The target is Lipoprotein.

Target sequence: MKTLKITFLLSAFVLFISCSKDEDTFARVTVNGTQLTASPSDFTVGDRSDFNGDVDASFTGNGGTATRKFSWNNNLSTADYNADVTLAREGSFRIIVEDSEGVIVLDRSIQGGTEPDSISGVTDAGASGIWVVTIEVVNFKGDGSFSLSEGD

Starting binder sequence: DEFREKVREYRFMRMRARRIVRKLRRSGRYDDYIRRLFRDYLRDRFRDFLDFARRFFSPEDFREFRRMVRRRFLAFLAEV

The two are predicted to dock like this:
């Protein structure tokens, strides 16, 4: 209460104070049209007859935090990746990719509201098969996209 | 909303462009002629994005928006 009145009276000094704390916030990740849940999932994404077997995904948030995990069938030893949070105001996006043997082949992050606001590249080489992708968005305000496709 | 959807389409266009270029480079089919044509295509897509986005801003706000997104587009284009 007092902080809210001080914010309005001293707003030229204080940038802002949110009364709707993180409790009303959300973050949402959608992969190939399917919204991922907060709980870990065993389902596999990237059916080769759908989206040419690629991962095309989006995420959005109003300041929320979320961790989402899904599996992806990669027949090659690397993957091409992209992520873009252009016009996101704050927060971070992180992608972690483990190969079929559990070895991390990608771990990259980008910060919304600053540059660079996009990343792309090729993962480290790993064992082909079912890869596990972990997406972390933290205090994320804005919209973003990411993709994975077979590399080499 | 309509503006957010257009921004999403623009993000996907850039991501798809990076994917295409990487595959062409990997196969050795990305020569200077193809690169120039593709960069011209991307400039046209950026112009289309700005033409659409203009409707959501005052002239003054649009100048500032355009300055910001053009800088980011040119950085992206340098990767292509």
């Amino acid at each position: 209460m007092k902080t809210l009145k001080i914010t309005f009276l001293l707003s030229a000094f204080v940038l802002f104070i949110s009364c709707s704390k993180d409790e009303d916030t959300f973050a949402r990740v959608t992969v190939n049209g399917t919204q991922l849940t907060a709980s870990p999932s065993d389902f596999t994404v990237g059916d080769r007859s759908d989206f040419n077997g690629d991962v095309d995904a989006s995420f959005t948030g109003n300041g929320g935090t979320a961790t989402r995990k899904f599996s992806w069938n990669n027949n090659l030893s690397t993957a091409d990746y992209n992520a873009d949070v252009t016009l996101a105001r704050e927060g971070s996006f992180r992608i972690i990719v483990e190969d079929s043997e559990g070895v991390i082949v990608l771990d990259r992050s980008i910060q919304g509201g600053t540059e660079p606001d996009s990343i792309s590249g090729v993962t480290d080489a790993g064992a082909s098969g079912i890869w596990v992708v972990t997406i972390e968005v933290v205090n994320f305000k804005g919209d973003g996209s990411f993709s994975l496709s077979e590399g080499d | 909303d309509e503006f957010r959807e257009k921004v999403r389409e623009y993000r996907f266009m850039r991501m798809r462009a990076r994917r295409i270029v990487r595959k062409l480079r990997r196969s050795g089919r990305y020569d200077d002629y193809i690169r120039r044509l593709f960069r011209d295509y991307l400039r046209d897509r950026f112009r289309d994005f700005l033409d659409f986005a203009r409707r959501f801003f005052s002239p003054e706000d649009f100048r500032e928006f355009r300055r910001m997104v053009r800088r980011r587009f040119l950085a992206f284009l340098a990767e292509v």

All structures and binding changes described here are computed predictions, not measurements.

## Candidate 1

How does changing the binder's Arg18 to Lys and Arg71 to Phe affect binding?

Prediction: It erodes binding severely. In the parent, the starting design, Arg18 on helix 1 lies against target Asn82 and hydrogen-bonds to Ser118, while Arg71 on helix 3 forms a salt bridge with target Glu115. Lysine has less reach and phenylalanine has no charge, so either could be responsible. The candidate cannot be placed reliably on the target.

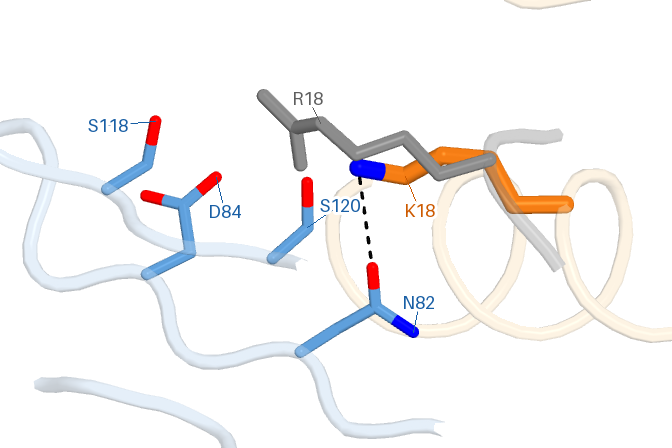
Arg18 to Lys, with the old side chain gray, the new one orange, and target Asn82, Asp84, Ser118 and Ser120 blue. The close-ups each come from a single predicted structure, whose polar contacts are dashed; the text follows the consensus of the predictions, so the two can differ.

## Candidate 2

Is complex formation favoured or disfavoured by Arg14 to His with Arg22 to Tyr in the binder?

Prediction: Strongly disfavoured. On the parent's helix 1, Arg14 pairs with target Asp84 and hydrogen-bonds to Thr86, and Arg22 rests against target Asp80, Gly121 and Val122. Rings may fit poorly where flexible chains lay, but no dependable arrangement emerges to show this.

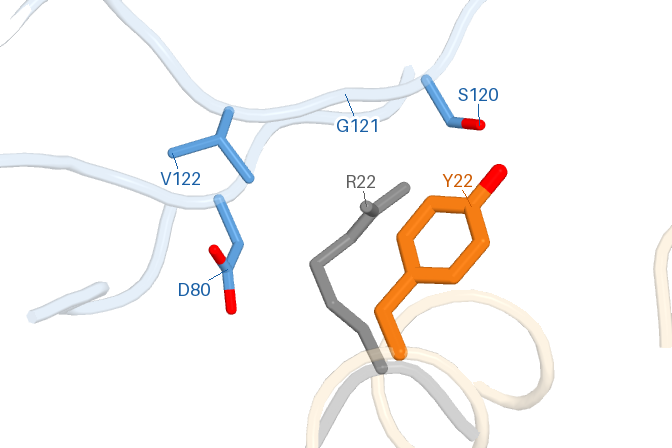
Arg22 to Tyr, overlaid on the parent's pose near target Asp80, Gly121 and Val122.

## Candidate 3

Is binding preserved, improved or reduced after the binder substitutions Arg14 to Glu and Glu79 to Thr?

Prediction: Greatly reduced. The parent's Glu79, on helix 3, only grazes target Ser120. Glutamate at binder position 14 would face the like charge of target Asp84, making repulsion a plausible cause, though the substitutions are not tested separately.

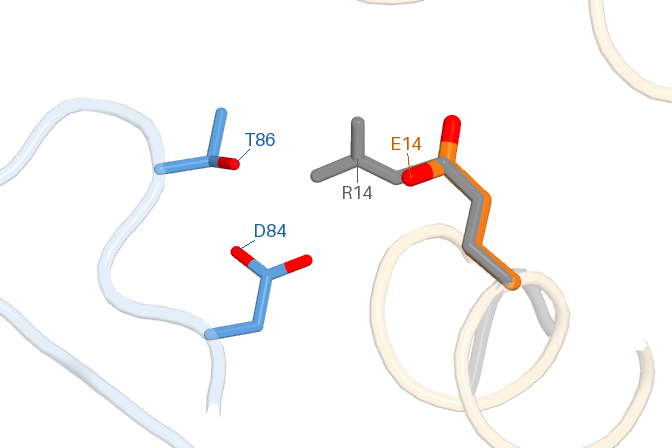
Arg14 to Glu, overlaid on the parent's pose beside target Asp84 and Thr86.

## Candidate 4

What does the binder substitution Arg14 to Ile do to binding?

Prediction: It weakens binding sharply, leaving the binder's placement uncertain. Isoleucine can supply neither the salt bridge to target Asp84 nor the hydrogen bond to Thr86, which suggests that this site needs a charged donor.

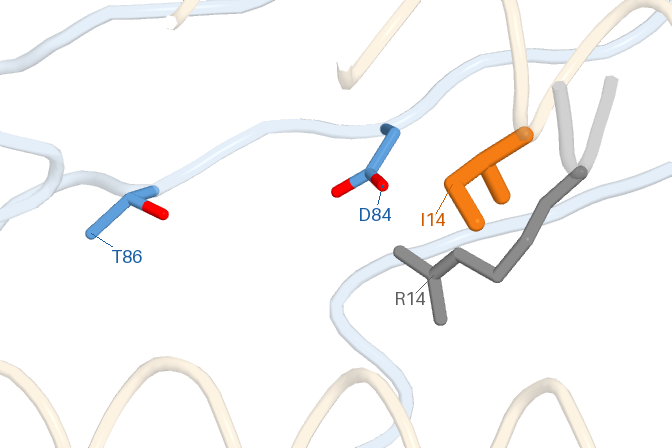
Arg14 to Ile beside target Asp84 and Thr86.

## Candidate 5

Does changing the binder's Arg11 to Lys favour or disfavour the complex?

Prediction: It disfavours it heavily. The parent's Arg11, on helix 1, fits against target Asp84, Thr86, Asp143 and Gly144 and hydrogen-bonds to Ser145. Lysine keeps the charge yet yields no trustworthy complex, so the placement of hydrogen-bonding groups may matter more than charge here.

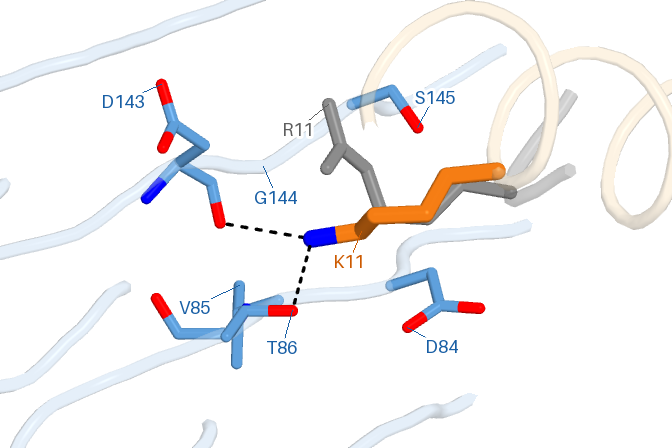
Arg11 to Lys among target Asp84, Thr86, Asp143, Gly144 and Ser145.

## Candidate 6

Do Arg4 to His and Arg71 to Met in the binder preserve, improve or reduce binding?

Prediction: They reduce it greatly. Early in the parent's helix 1, Arg4 hydrogen-bonds to target Thr60 and pairs with Asp143, while binder Arg71 pairs with target Glu115. Two largely neutral replacements probably forfeit both salt bridges, but their separate costs are unknown.

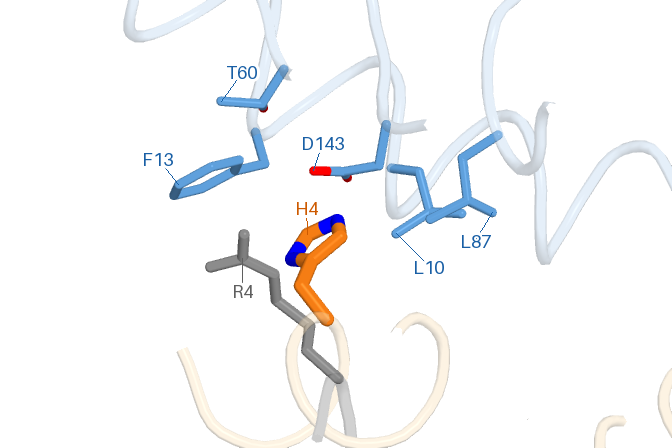
Arg4 to His with target residues including Thr60, Leu87 and Asp143.

## Candidate 7

How does binding respond to Met15 to Gln in the binder?

Prediction: It falls steeply. The parent's Met15, midway along helix 1, nestles against target Asn82, Asp84, Ser145, Phe146 and Ser147. Glutamine is similar in length, but its amide is presumably costlier to bury against these strands than methionine's nonpolar chain.

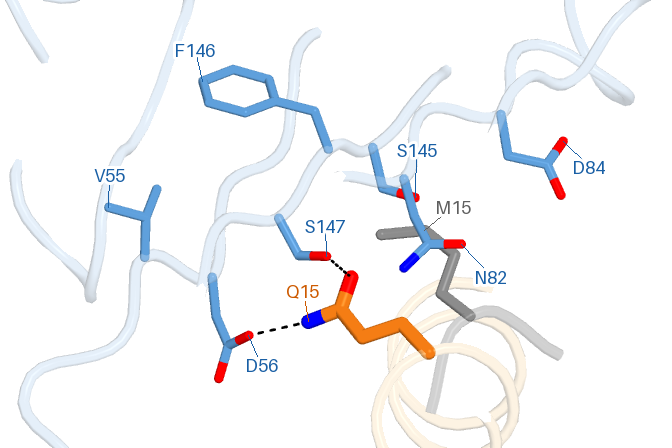
Met15 to Gln with target Asn82, Asp84, Ser145, Phe146 and Ser147.

## Candidate 8

Is association with the target favoured or disfavoured by changing binder Arg11 to Leu?

Prediction: Strongly disfavoured, with no settled binding geometry. Leucine's side chain cannot hydrogen-bond to target Ser145 as arginine's does, and it may cover polar groups around target Asp84 and Thr86 without offering them a partner.

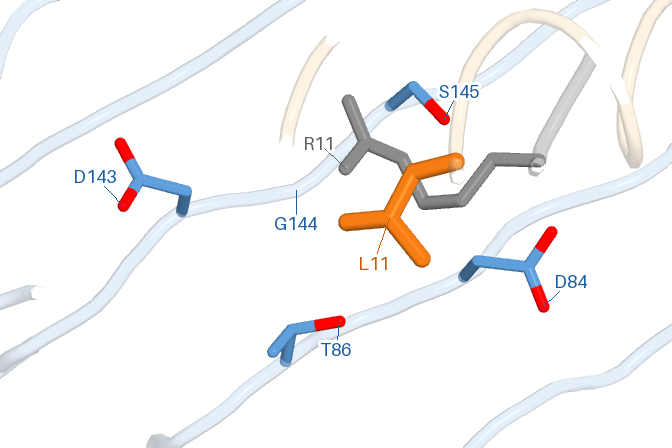
Arg11 to Leu near target Asp84, Thr86 and Ser145.

## Candidate 9

Is binding preserved, improved or reduced following Arg14 to Met and Lys23 to Arg in the binder?

Prediction: Much reduced. The parent's Lys23, on helix 1, only brushes target Ser149 and Glu150, and arginine retains its charge. Losing the salt bridge from binder position 14 to target Asp84 seems the likelier cause, although this pair cannot establish that.

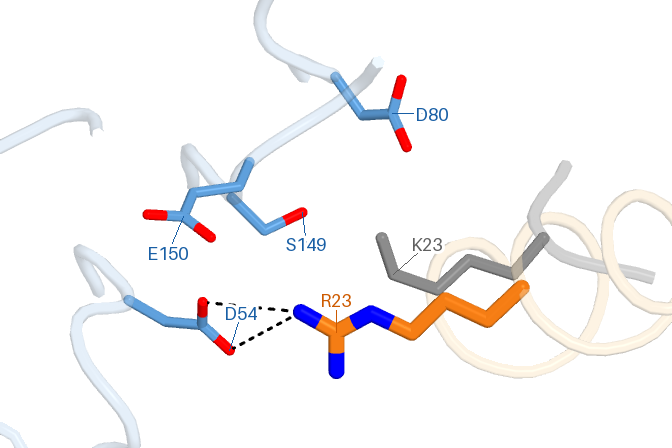
Lys23 to Arg with target Asp54, Asp80, Ser149 and Glu150.

## Candidate 10

How do the binder substitutions Arg11 to Gln and Arg26 to Asn change binding?

Prediction: They erode it severely. The parent's Arg26, late in helix 1, bridges target Asp80 and Asp152, which short, neutral asparagine is unlikely to do. Glutamine also alters the partner of target Ser145, and without a reliable structure the loss cannot be apportioned.

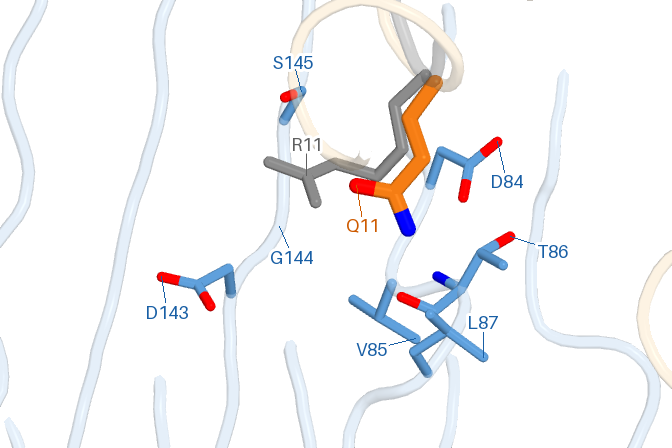
Arg11 to Gln, overlaid on the parent's pose near target Asp84, Thr86 and Ser145.

## Candidate 11

Is complex formation favoured or disfavoured by Arg14 to Lys in the binder?

Prediction: Favoured. Lysine keeps both the salt bridge to target Asp84 and the hydrogen bond to Thr86. Elsewhere, binder Phe3 gains contact with target Leu87, and binder Arg11 with target Val85. The shorter cation may let helix 1 settle more snugly while preserving its polar links. This candidate becomes the parent.

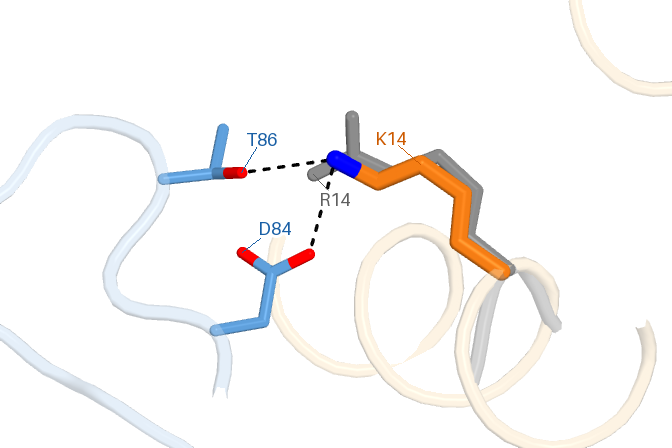
Arg14 to Lys beside target Asp84 and Thr86.

## Candidate 12

Does changing binder Arg26 to Lys preserve, improve or reduce binding?

Prediction: It reduces binding. Lysine still forms salt bridges with target Asp80 and Asp152 but loses arginine's close fit against Gly151 and Asp152. The broad, flat guanidinium group appears to contribute shape as well as charge.

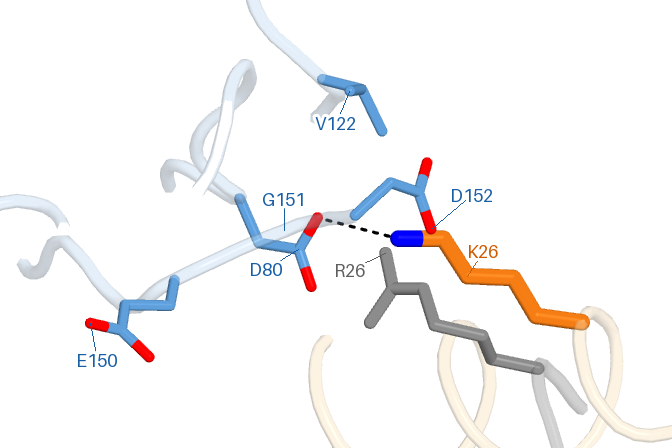
Arg26 to Lys with target Asp80, Gly151 and Asp152.

## Candidate 13

What happens to binding with Lys14 to Gly in the binder?

Prediction: It drops sharply. The links to target Asp84 and Thr86 vanish, and the binder sits differently, with its Gly14 just skimming target Ile6. Glycine removes the charged side chain and may also loosen the helix.

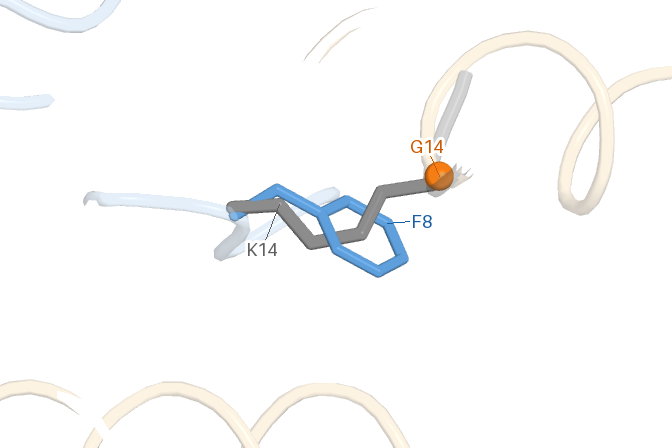
Lys14 to Gly, with the parent overlaid on the new pose and target Phe8 drawn.

## Candidate 14

Do Val7 to Gly and Arg22 to Lys in the binder favour or disfavour the complex?

Prediction: They disfavour it strongly. On the parent's helix 1, Val7 meets target Leu87, and Arg22 meets target Asp80, Gly121 and Val122. Glycine gives up a hydrophobic contact and lysine may fit differently, but the modelled complex is too uncertain to separate these effects.

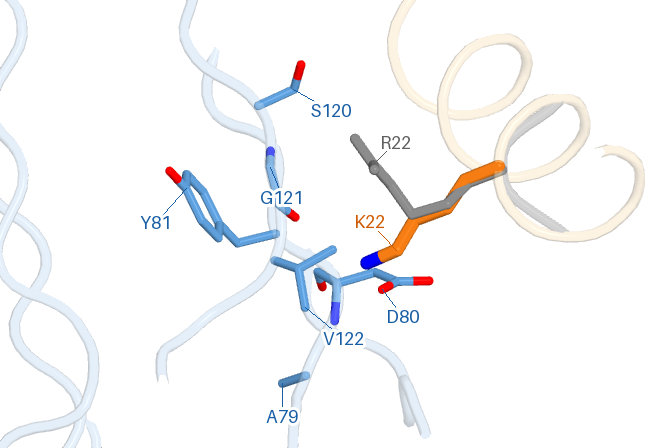
Arg22 to Lys, overlaid on the parent's pose near target Asp80, Gly121 and Val122.

## Candidate 15

Is binding preserved, improved or reduced by the binder substitutions Phe12 to Asn and Lys14 to Asn?

Prediction: Greatly reduced. The parent's Phe12 leans on target Ser145, and its Lys14 engages target Asp84 and Thr86. Asparagine offers neither an aromatic surface nor a charge, and it suits helices poorly. Any of these could contribute.

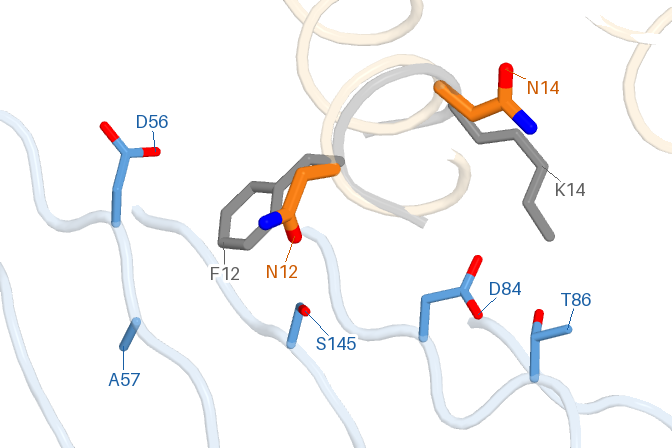
Phe12 to Asn and Lys14 to Asn, overlaid on the parent's pose near target Asp84, Thr86 and Ser145.

## Candidate 16

How does Arg11 to Ser in the binder change binding?

Prediction: It leaves binding about as it is. Serine gives up arginine's broad contact but keeps a hydrogen bond to target Ser145 and bonds to the backbone of Asp84 and Ser145. Binder Arg4 gains hydrogen bonds to the target backbone at Gly61 and Gly142, whereas binder Met15 loses packing against target Asn82 and Asp84. Gains and losses seem to cancel, and the parent keeps Arg11.

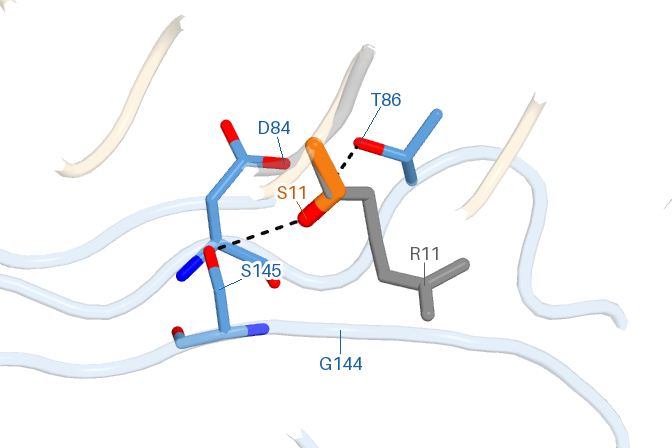
Arg11 to Ser, with the parent overlaid on the new pose near target Asp84, Thr86, Gly144 and Ser145.

## Candidate 17

Is complex formation favoured or disfavoured by Arg26 to Asp with Arg71 to Lys in the binder?

Prediction: Heavily disfavoured. Aspartate would bring negative charge to target Asp80 and Asp152, which the parent's Arg26 bridges. Repulsion is a reasonable inference, though lysine at binder position 71 might also engage target Glu115 less well.

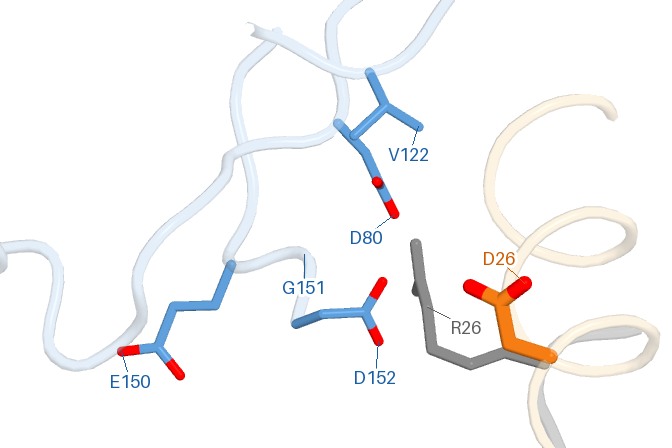
Arg26 to Asp, overlaid on the parent's pose near target Asp80, Gly151 and Asp152.

## Candidate 18

Is binding preserved, improved or reduced following binder Arg11 to Gln alone?

Prediction: Reduced. Glutamine hydrogen-bonds to target Ser145 and to the backbone of Thr86 and Asp143, but no longer packs against Val85, Thr86 or Asp143. Binder Phe3 also leaves target Leu87, although binder Arg8 gains a salt bridge to target Asp143. These contacts do not clearly explain why glutamine fares worse than serine.

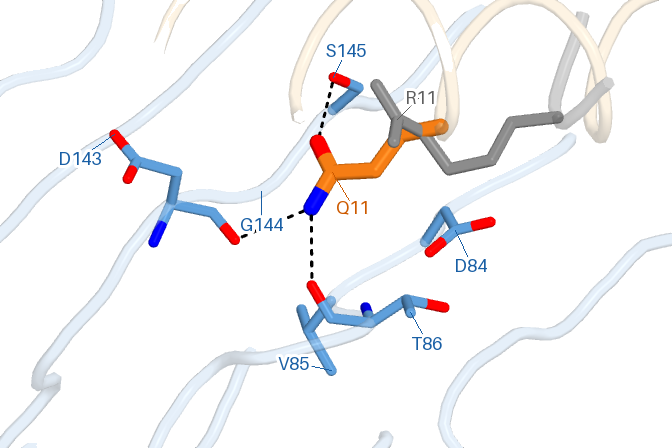
Arg11 to Gln among target Asp84, Thr86, Asp143 and Ser145.

## Candidate 19

What do Arg22 to Met and Arg72 to His in the binder do to binding?

Prediction: They boost it. Binder Met22 stays against target Asp80 and Gly121 but leaves Val122. On helix 3, binder His72 remains against target Glu115 and Asp117, trading salt bridges with both for a hydrogen bond to Asp117. Binder Lys14 gains a salt bridge to that aspartate, while contacts with target Val85 and Ser147 are lost. Less crowding of positive charges may help, but neither substitution can be credited alone. Both are kept.

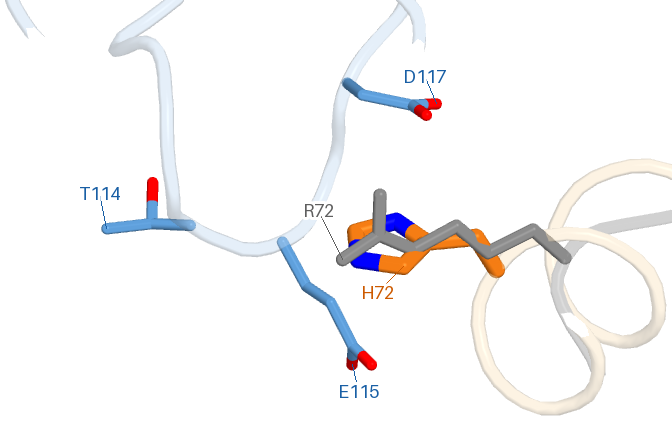
Arg72 to His with target Thr114, Glu115 and Asp117.

## What the target wants

Candidate 19 is the best design overall, carrying Arg14 to Lys, Arg22 to Met and Arg72 to His. It is predicted to bind far better than the starting design, with a confidently modelled interface.

Final binder sequence: DEFREKVREYRFMKMRARRIVMKLRRSGRYDDYIRRLFRDYLRDRFRDFLDFARRFFSPEDFREFRRMVRRHFLAFLAEV

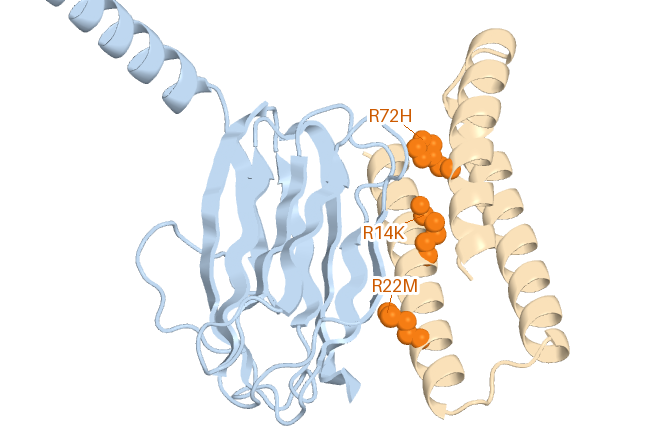
The final complex, with the target pale blue, the binder pale orange and side chains that differ from the start as orange spheres.

The predictions favour a helix laid across the target's acidic strands, with binder positions 11, 14, 15 and 26 carrying the interface. Position 14 wants a cation that reaches target Asp84 and Thr86, preferably lysine. Position 26 prefers arginine between target Asp80 and Asp152, and position 15 prefers methionine to polar glutamine. Position 11 accepts arginine or serine, both hydrogen-bonded to target Ser145, while glutamine does worse and lysine and leucine, tried on the starting design, do far worse.

Around this core, binder Val7, Phe65 and Met68 cover target Leu87, and binder Arg4, Arg18 and Arg71 pair with target Asp143, Asp84 and Glu115 respectively, though none is tested alone. Methionine at binder position 22 and histidine at 72 are favoured as a pair, so not every nearby acid needs its own cation.

The predictions argue against removing the positive charge at position 14, placing acids opposite the target's aspartates, and treating lysine and arginine as interchangeable.